Researcher: How does a small helical protein grip a surface where greasy methionines and short alanines lie among charged side chains? That is the problem at this site on subunit D of a putative bacterial 1,2-phenylacetyl-CoA epoxidase.

The target sequence is: MNQKHDESDQDPAASSKLTREDMLDVLRNVIDPDLQMNIVDLGLVYEVEHLDDGRVAVKMTLTTPHCPYGPALIAEVKAMLMMVRGVAGVQVDLVWDPPWGTDRLTEEGRLALGLDI

The starting minibinder, 67 residues long, is: DEEESEEEIEKMYIKAAKIVKEMIEEEGLTAEEVIEEAEEKADNKEYAAAYKFAKRNKKFLKKLAER

Here is the predicted structure of the unmutated complex.
């Protein structure tokens, strides 16, 4: 018997955390200015997690490391997530590994960009 | 110096979002009421930013206001 079913009691800290889908839905409002498509369908969001202290941690990348709009995009990510009740703060890690490529597009992203692959 | 620094851009985005959030959560405004109130106060730079933010994200705000 795996006596361990403590996930539900992970802590009495009854804080309701956002699901990954909740956070991704918020981030679909953030548009990459280079490709004019939301950053989720572009596959730019690698990880998103609502932490126990109420902060949301985002790991994301950009379509190019030389994008001059990167800081504004990050600011928008932070602003949109902070709109949500229960989010105490937002931290964004800009990462380059794995590098972004068109293989990260969602099906909707591929259709919007006219890609067959 | 006439251009906003990257840090000032971030601060303005965050402030605008905070203003809008308070209108929804504390004042109970609908998305349309948020836009109207921010527009009325847009002589204030922060409320002008809140107005722009709210207009840009109206659909998102409607979902937030309805929960």
């Amino acid at each position: 018997m795996n006596q361990k079913h403590d996930e539900s009691d992970q802590d009495p800290a009854a804080s309701s955390k956002l699901t990954r889908e909740d956070m991704l839905d918020v981030l679909r409002n953030v548009i990459d200015p280079d490709l004019q498509m939301n950053i989720v369908d572009l596959g730019l969001v690698y990880e998103v997690e609502h932490l126990d202290d109420g902060r949301v941690a985002v790991k994301m990348t950009l379509t190019t490391p030389h994008c001059p709009y990167g800081p504004a995009l990050i600011a928008e990510v932070k602003a949109m997530l902070m709109m949500v009740r229960g989010v105490a703060g937002v931290q964004v890690d800009l990462v380059w590994d794995p590098p972004w490529g068109t293989d990260r597009l969602t099906e909707e992203g591929r259709l919007a960009l006219g890609l067959d692959i | 110096d006439e251009e906003e620094s990257e840090e000032e851009i971030e601060k303005m985005y965050i402030k605008a979002a905070k203003i809008v959030k308070e209108m929804i959560e504390e004042e109970g405004l609908t998305a349309e009421e948020v836009i109207e109130e921010a527009e009325e106060k847009a002589d204030n730079k922060e409320y002008a930013a809140a107005y722009k933010f709210a207009k840009r994200n109206k659909k998102f705000l409607k979902k937030l206001a309805e929960r």

Modeller: Every structure and outcome here comes from prediction, with no measured affinity behind it. Each step modifies the best design so far, the incumbent, and is ranked against it.

Researcher: What happens with Ala17 to Gly, in the binder's first helix?

Modeller: It ranks far worse, so alanine stays. Ala17 rests against the target's Ala79 and Met83, whereas the glycine variant cannot be placed reliably. Losing the methyl group may cost packing or helix stability in this particular background.

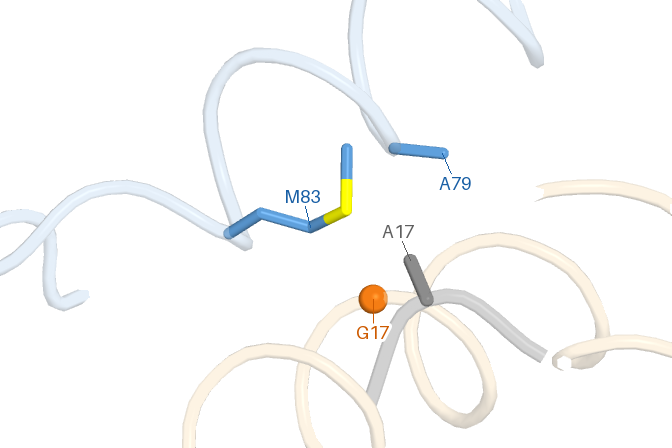
Ala17 to Gly near target Ala79 and Met83, with the old side chain gray, the new one orange and target residues blue. In every panel, a dashed line is a polar contact in that particular model; the text goes by what most predictions agree on, which may be fewer bonds.

Researcher: And Glu6 to Pro, early in that helix?

Modeller: The ranking hardly moves, and the incumbent stands. Both side chains touch the target's Pro71. Proline is often tolerated near the start of a helix, which may apply here.

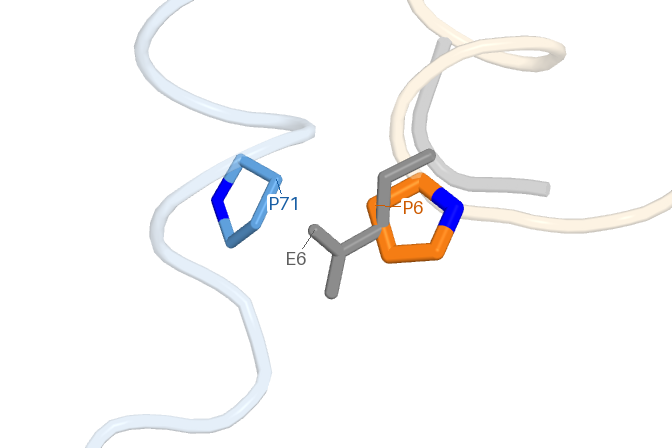
Glu6 to Pro beside target Pro71.

Researcher: What about Arg67 to Glu, at the binder's tail?

Modeller: It ranks about the same and is not kept. Arginine has no consistent partner, and glutamate only grazes the target's Arg85, probably too lightly for the opposite charges to matter.

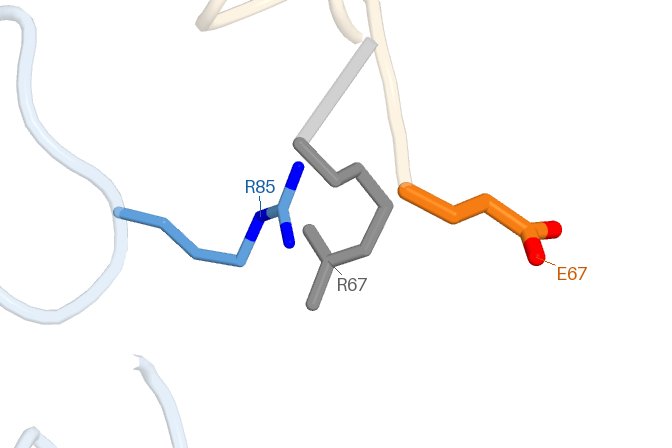
Arg67 to Glu near target Arg85.

Researcher: How does Glu25 to Ile fare, in the first helix?

Modeller: It ranks worse and is dropped. Glutamate brushes the target's Met83 and Arg85, while isoleucine lies against Arg85. That closer contact may not repay the loss of a negative charge beside arginine.

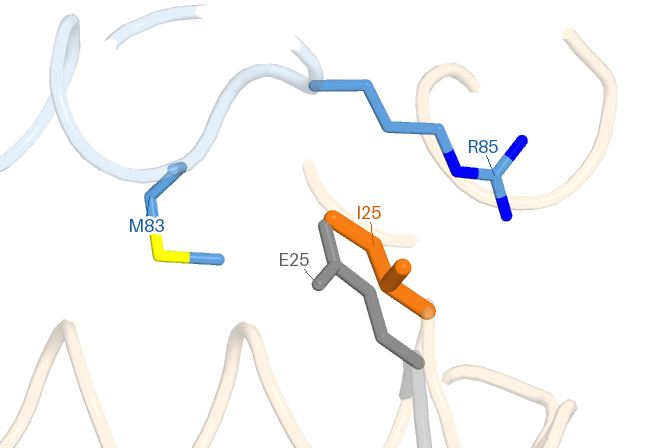
Glu25 to Ile with target Met83 and Arg85.

Researcher: And Phe53 to Leu, in the third helix?

Modeller: This ranks better and becomes the incumbent. Phenylalanine covers the target's Ala79, Met80 and Met83. Leucine keeps Ala79 and Met83, and the binder's Ala17 also loses touch with Met83. Lost contacts do not explain a gain, though a smaller hydrophobic side chain may fit more comfortably.

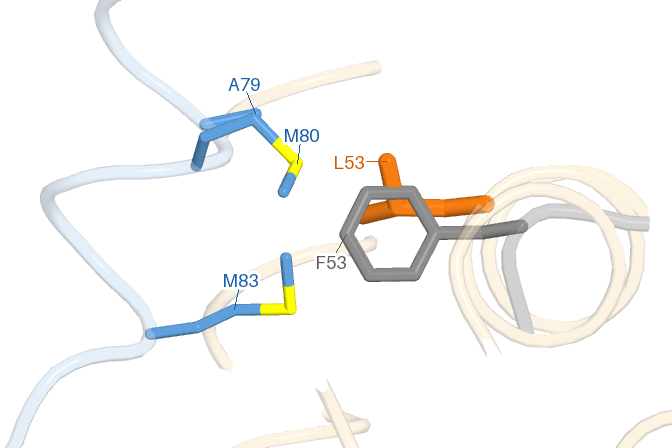
Phe53 to Leu with target Ala79, Met80 and Met83.

Researcher: Suppose the first helix takes Glu6 to Phe, Lys18 to Glu, Val20 to Phe and Glu25 to Arg together?

Modeller: The combination ranks far worse and is discarded. The original residues meet the target's Pro71, Met82, Met83 and Arg85, respectively, but the variant has no dependable placement. Crowding at Met83 or repulsion from Arg85 is plausible, though no single substitution can be blamed.

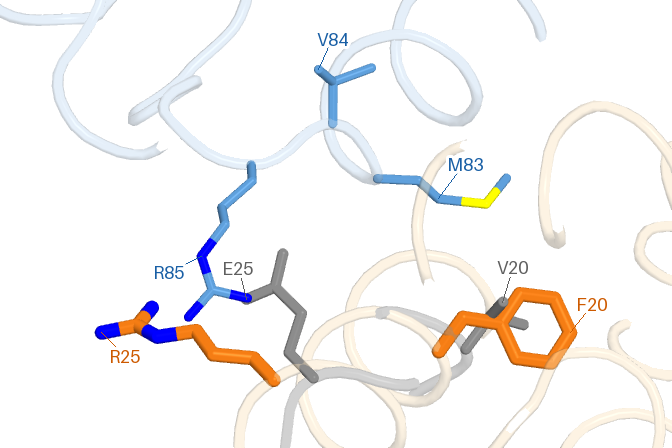
Glu25 to Arg and Val20 to Phe with target Met83, Val84 and Arg85.

Researcher: What does Ala17 to Gly do now that the binder carries Leu53?

Modeller: This time it ranks better, and glycine is carried forward. Alanine sits against the target's Ala79; glycine only skims Ala79, Met82 and Met83. Meanwhile, binder Glu10 gains contact with target Ala75, and binder Ile14 with target Met82. Only residue 53 distinguishes this from the earlier attempt, so perhaps leucine lets the helix settle into the vacated space in a way phenylalanine does not.

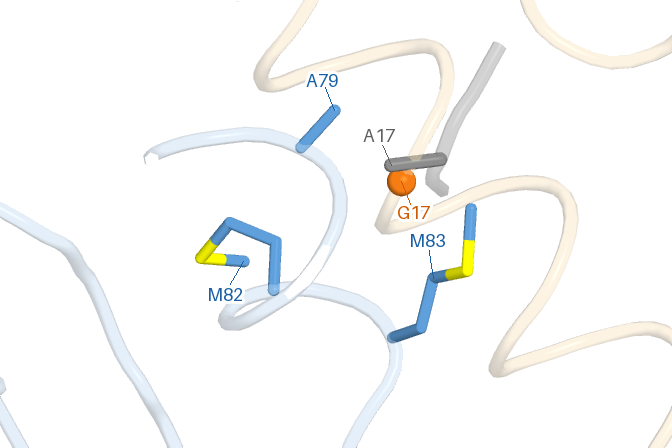
Ala17 to Gly with target Ala79, Met82 and Met83.

Researcher: And Lys21 to Arg, a turn further along?

Modeller: The two rank about level, so lysine remains. It hydrogen-bonds to the target backbone at Met82 and Val87 and leans on Met83 and Val84. Arginine keeps those bonds and the Met83 contact, and trades packing against Val84 for a backbone bond there, without evident benefit.

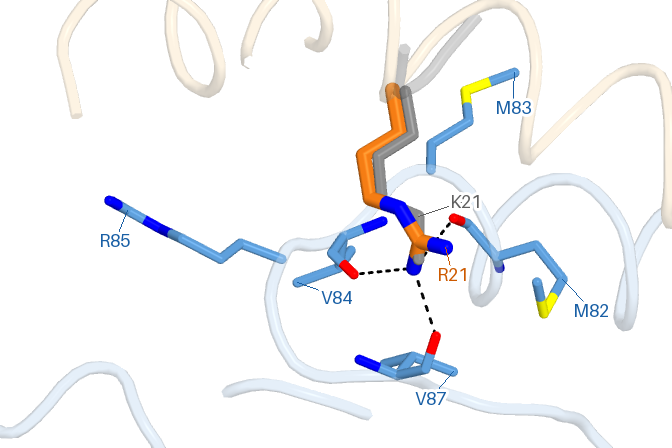
Lys21 to Arg with target Met82, Met83, Val84, Arg85 and Val87.

Researcher: What comes of Val20 to Lys with Glu26 to Asn, both in the first helix?

Modeller: That pair ranks far worse and is set aside. Val20 touches the target's Met83, Glu26 has no regular partner, and the variant finds no convincing position. A charge against methionine is the likelier cause, but this step does not isolate it.

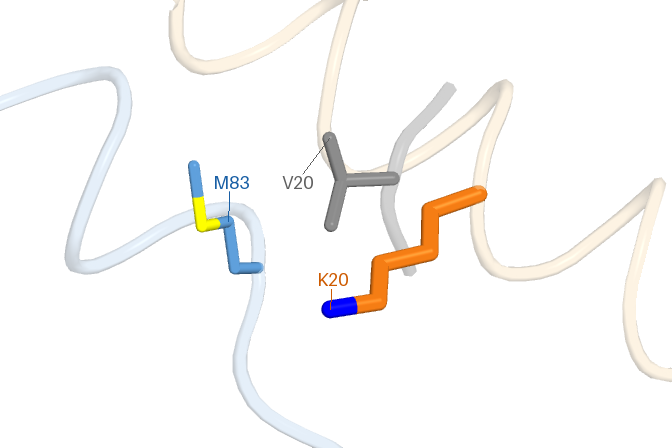
Val20 to Lys near target Met83, with the variant laid onto the earlier design's pose.

Researcher: How about Glu6 to Lys?

Modeller: The rank is essentially unchanged, and glutamate stays. Either residue lies against the target's Pro71, suggesting that charge matters little at this end of the helix.

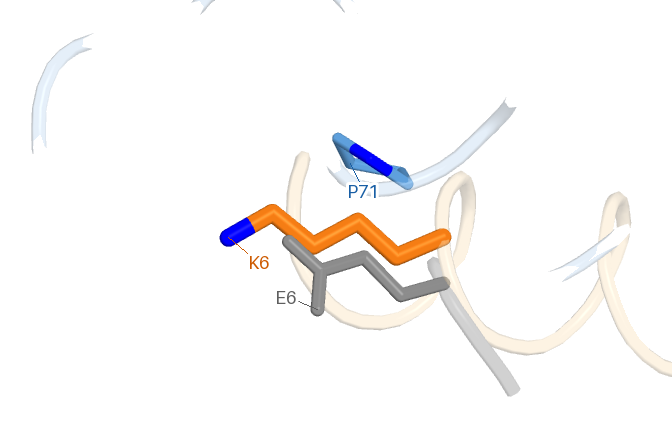
Glu6 to Lys beside target Pro71.

Researcher: And Asn57 to Leu, in the third helix?

Modeller: It ranks far worse, leaving the incumbent in place. Asparagine contacts the target's Met80, but leucine meets Met83 and the binder shifts. Its Leu53 picks up target Met80, and its Phe60 reaches target Asp25. Across the interface, binder Tyr13 loses Ala79, Ile14 loses Met82, and Glu25 loses its salt bridge to Arg85. Leucine may favor a different hydrophobic arrangement at the first helix's expense.

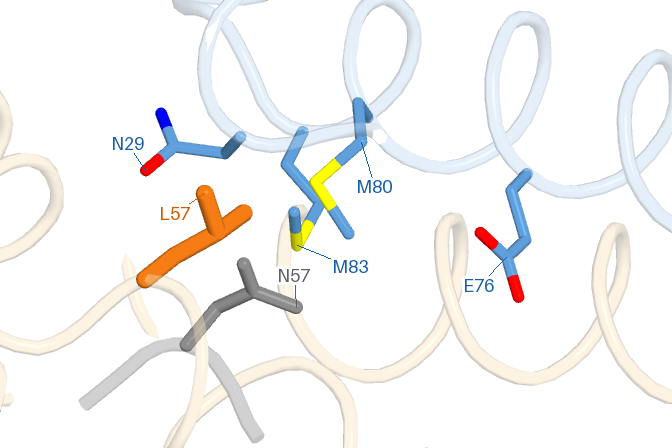
Asn57 to Leu with target Asn29, Glu76, Met80 and Met83.

Researcher: What about Asn44 to Asp, in a binder loop?

Modeller: It roughly ties with the incumbent and is not adopted. Neither residue makes lasting contact with the target, so the added charge probably goes unfelt.

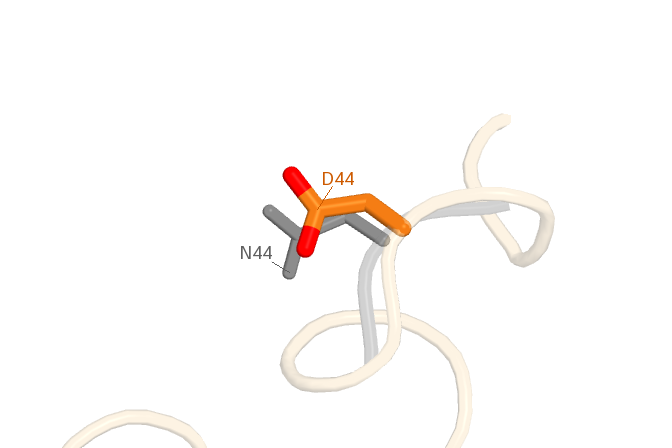
Asn44 to Asp, with no target residue close enough to draw.

Researcher: And Ile9 to Leu in the first helix, with Asn57 to His in the third?

Modeller: Together they rank better, and both are kept. Ile9 just grazes the target's Ala75, whereas Leu9 nestles against Pro71 and Ala75. His57 retains asparagine's contact with target Met80, adds Asn29 and hydrogen-bonds to Glu76. Binder Leu53 also gains contact with target Ala79. Histidine's polar ring seems suited to this mixed patch, but either substitution could supply the gain.

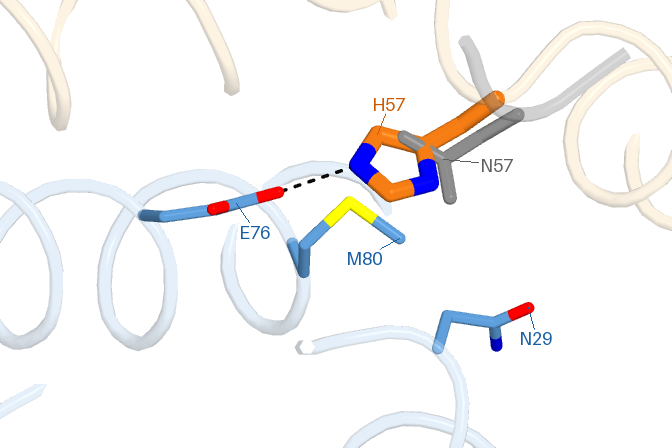
Asn57 to His with target Asn29, Glu76 and Met80.

Researcher: What follows from Ile14 to Val, Lys21 to Arg, Glu33 to Gln and Arg67 to Gln?

Modeller: The set ranks better and becomes the incumbent. In the first helix, Val14 keeps isoleucine's contacts with the target's Lys78 and Met82, while Arg21 adds a backbone bond at Val84 to those at Met82 and Val87. Binder residue 33, in the second helix, has no stable partner either way, and residue 67 gives up a faint touch on target Arg85. Arg21 alone makes little difference in the earlier step, so the source of the gain is unclear.

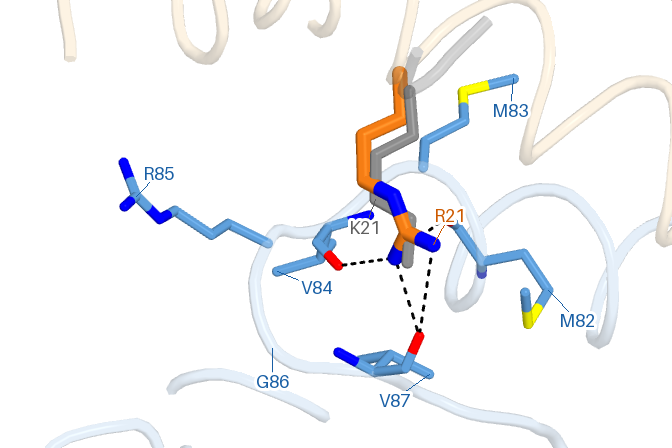
Lys21 to Arg with target residues Met82 through Val87.

Researcher: How does Gly17 to Tyr fare?

Modeller: Tyrosine ranks far worse, so glycine stays. Where glycine skims the target's Ala79, Met82 and Met83, tyrosine presses on them and bonds to the Met82 backbone. Binder Phe60 gains target Val84, but Leu9, Glu10 and Tyr13 lose the target's Ala75, Ile74 and Ala79, respectively. The bulky ring probably props the first helix away.

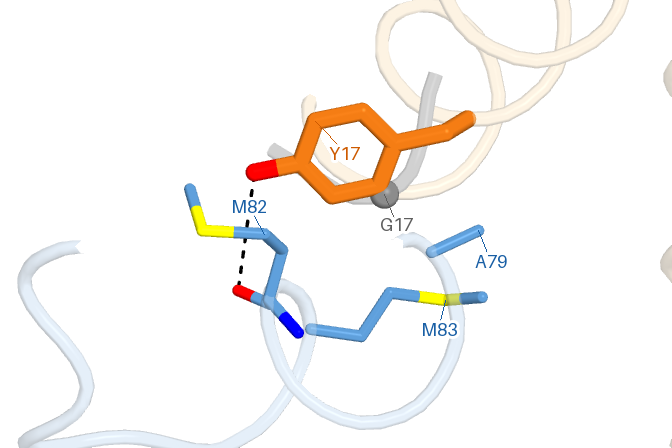
Gly17 to Tyr with target Ala79, Met82 and Met83.

Researcher: And Glu6 to Met, Tyr13 to Phe, Lys18 to Ile and Arg21 to Leu, all in that helix?

Modeller: This variant ranks worse and is not retained. Binder residues 6, 13 and 18 keep their target partners: Pro71, the Ala75 and Ala79 pair, and Met82. Leu21 still touches Met83, but its side chain cannot make arginine's bonds to the target backbone. That loss is a plausible cause, though the other substitutions may contribute.

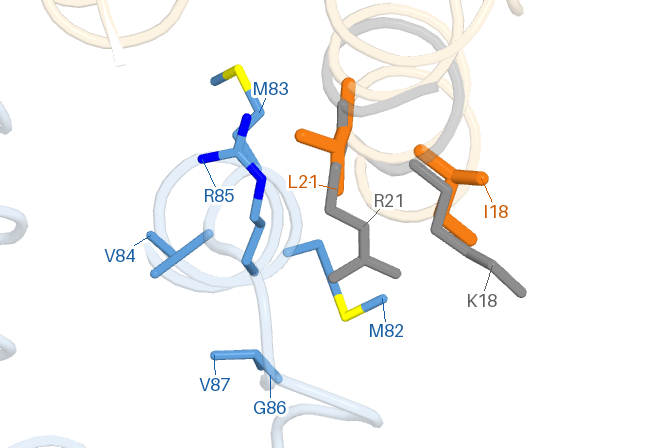
Arg21 to Leu and Lys18 to Ile with target residues Met82 through Val87.

Researcher: Which design comes out best overall?

Modeller: The incumbent carrying Leu9, Val14, Gly17, Arg21, Gln33, Leu53, His57 and Gln67. It ranks far better than the start, and its interface is predicted with confidence.

Its sequence is: DEEESEEELEKMYVKAGKIVREMIEEEGLTAEQVIEEAEEKADNKEYAAAYKLAKRHKKFLKKLAEQ

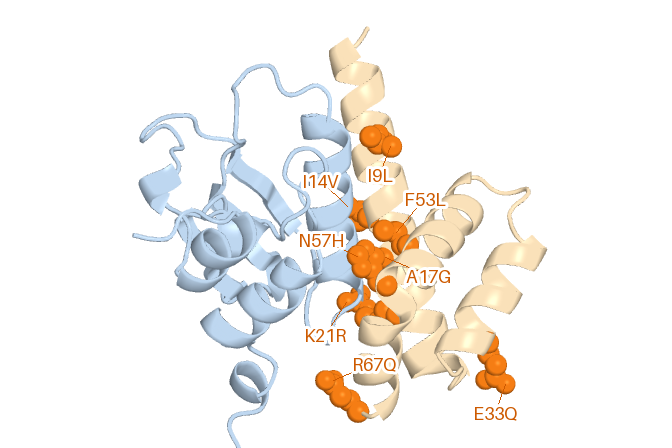
The final complex, with the target pale blue, the binder pale orange and side chains that differ from the start as orange spheres.

Researcher: So what does this target want from a binder?

Modeller: The predictions favor two helices fitted closely over the target's alanines and methionines. The binder's Leu9, Tyr13 and Val14 supply nonpolar surface along the target helix from Pro71 to Met82. Its Val20, Leu53, Phe60 and Leu64 surround target Met83. Leucine is preferred to phenylalanine at binder position 53, and position 17 should stay small, with glycine favored only once Leu53 is present.

Around that core, the favored design has polar partners. The binder's Glu10, Glu25 and Arg56 form salt bridges with the target's Lys78, Arg85 and Glu76, respectively. Lysine or arginine at binder position 21 donates hydrogen bonds to the target backbone, and histidine at 57 combines packing with a bond to target Glu76.

In the binder, the predictions argue against tyrosine at 17, isoleucine at 25 and leucine at 57. Less certainly, since these come with other substitutions, they also disfavor a bulky or charged residue at 20 and a purely hydrophobic one at 21.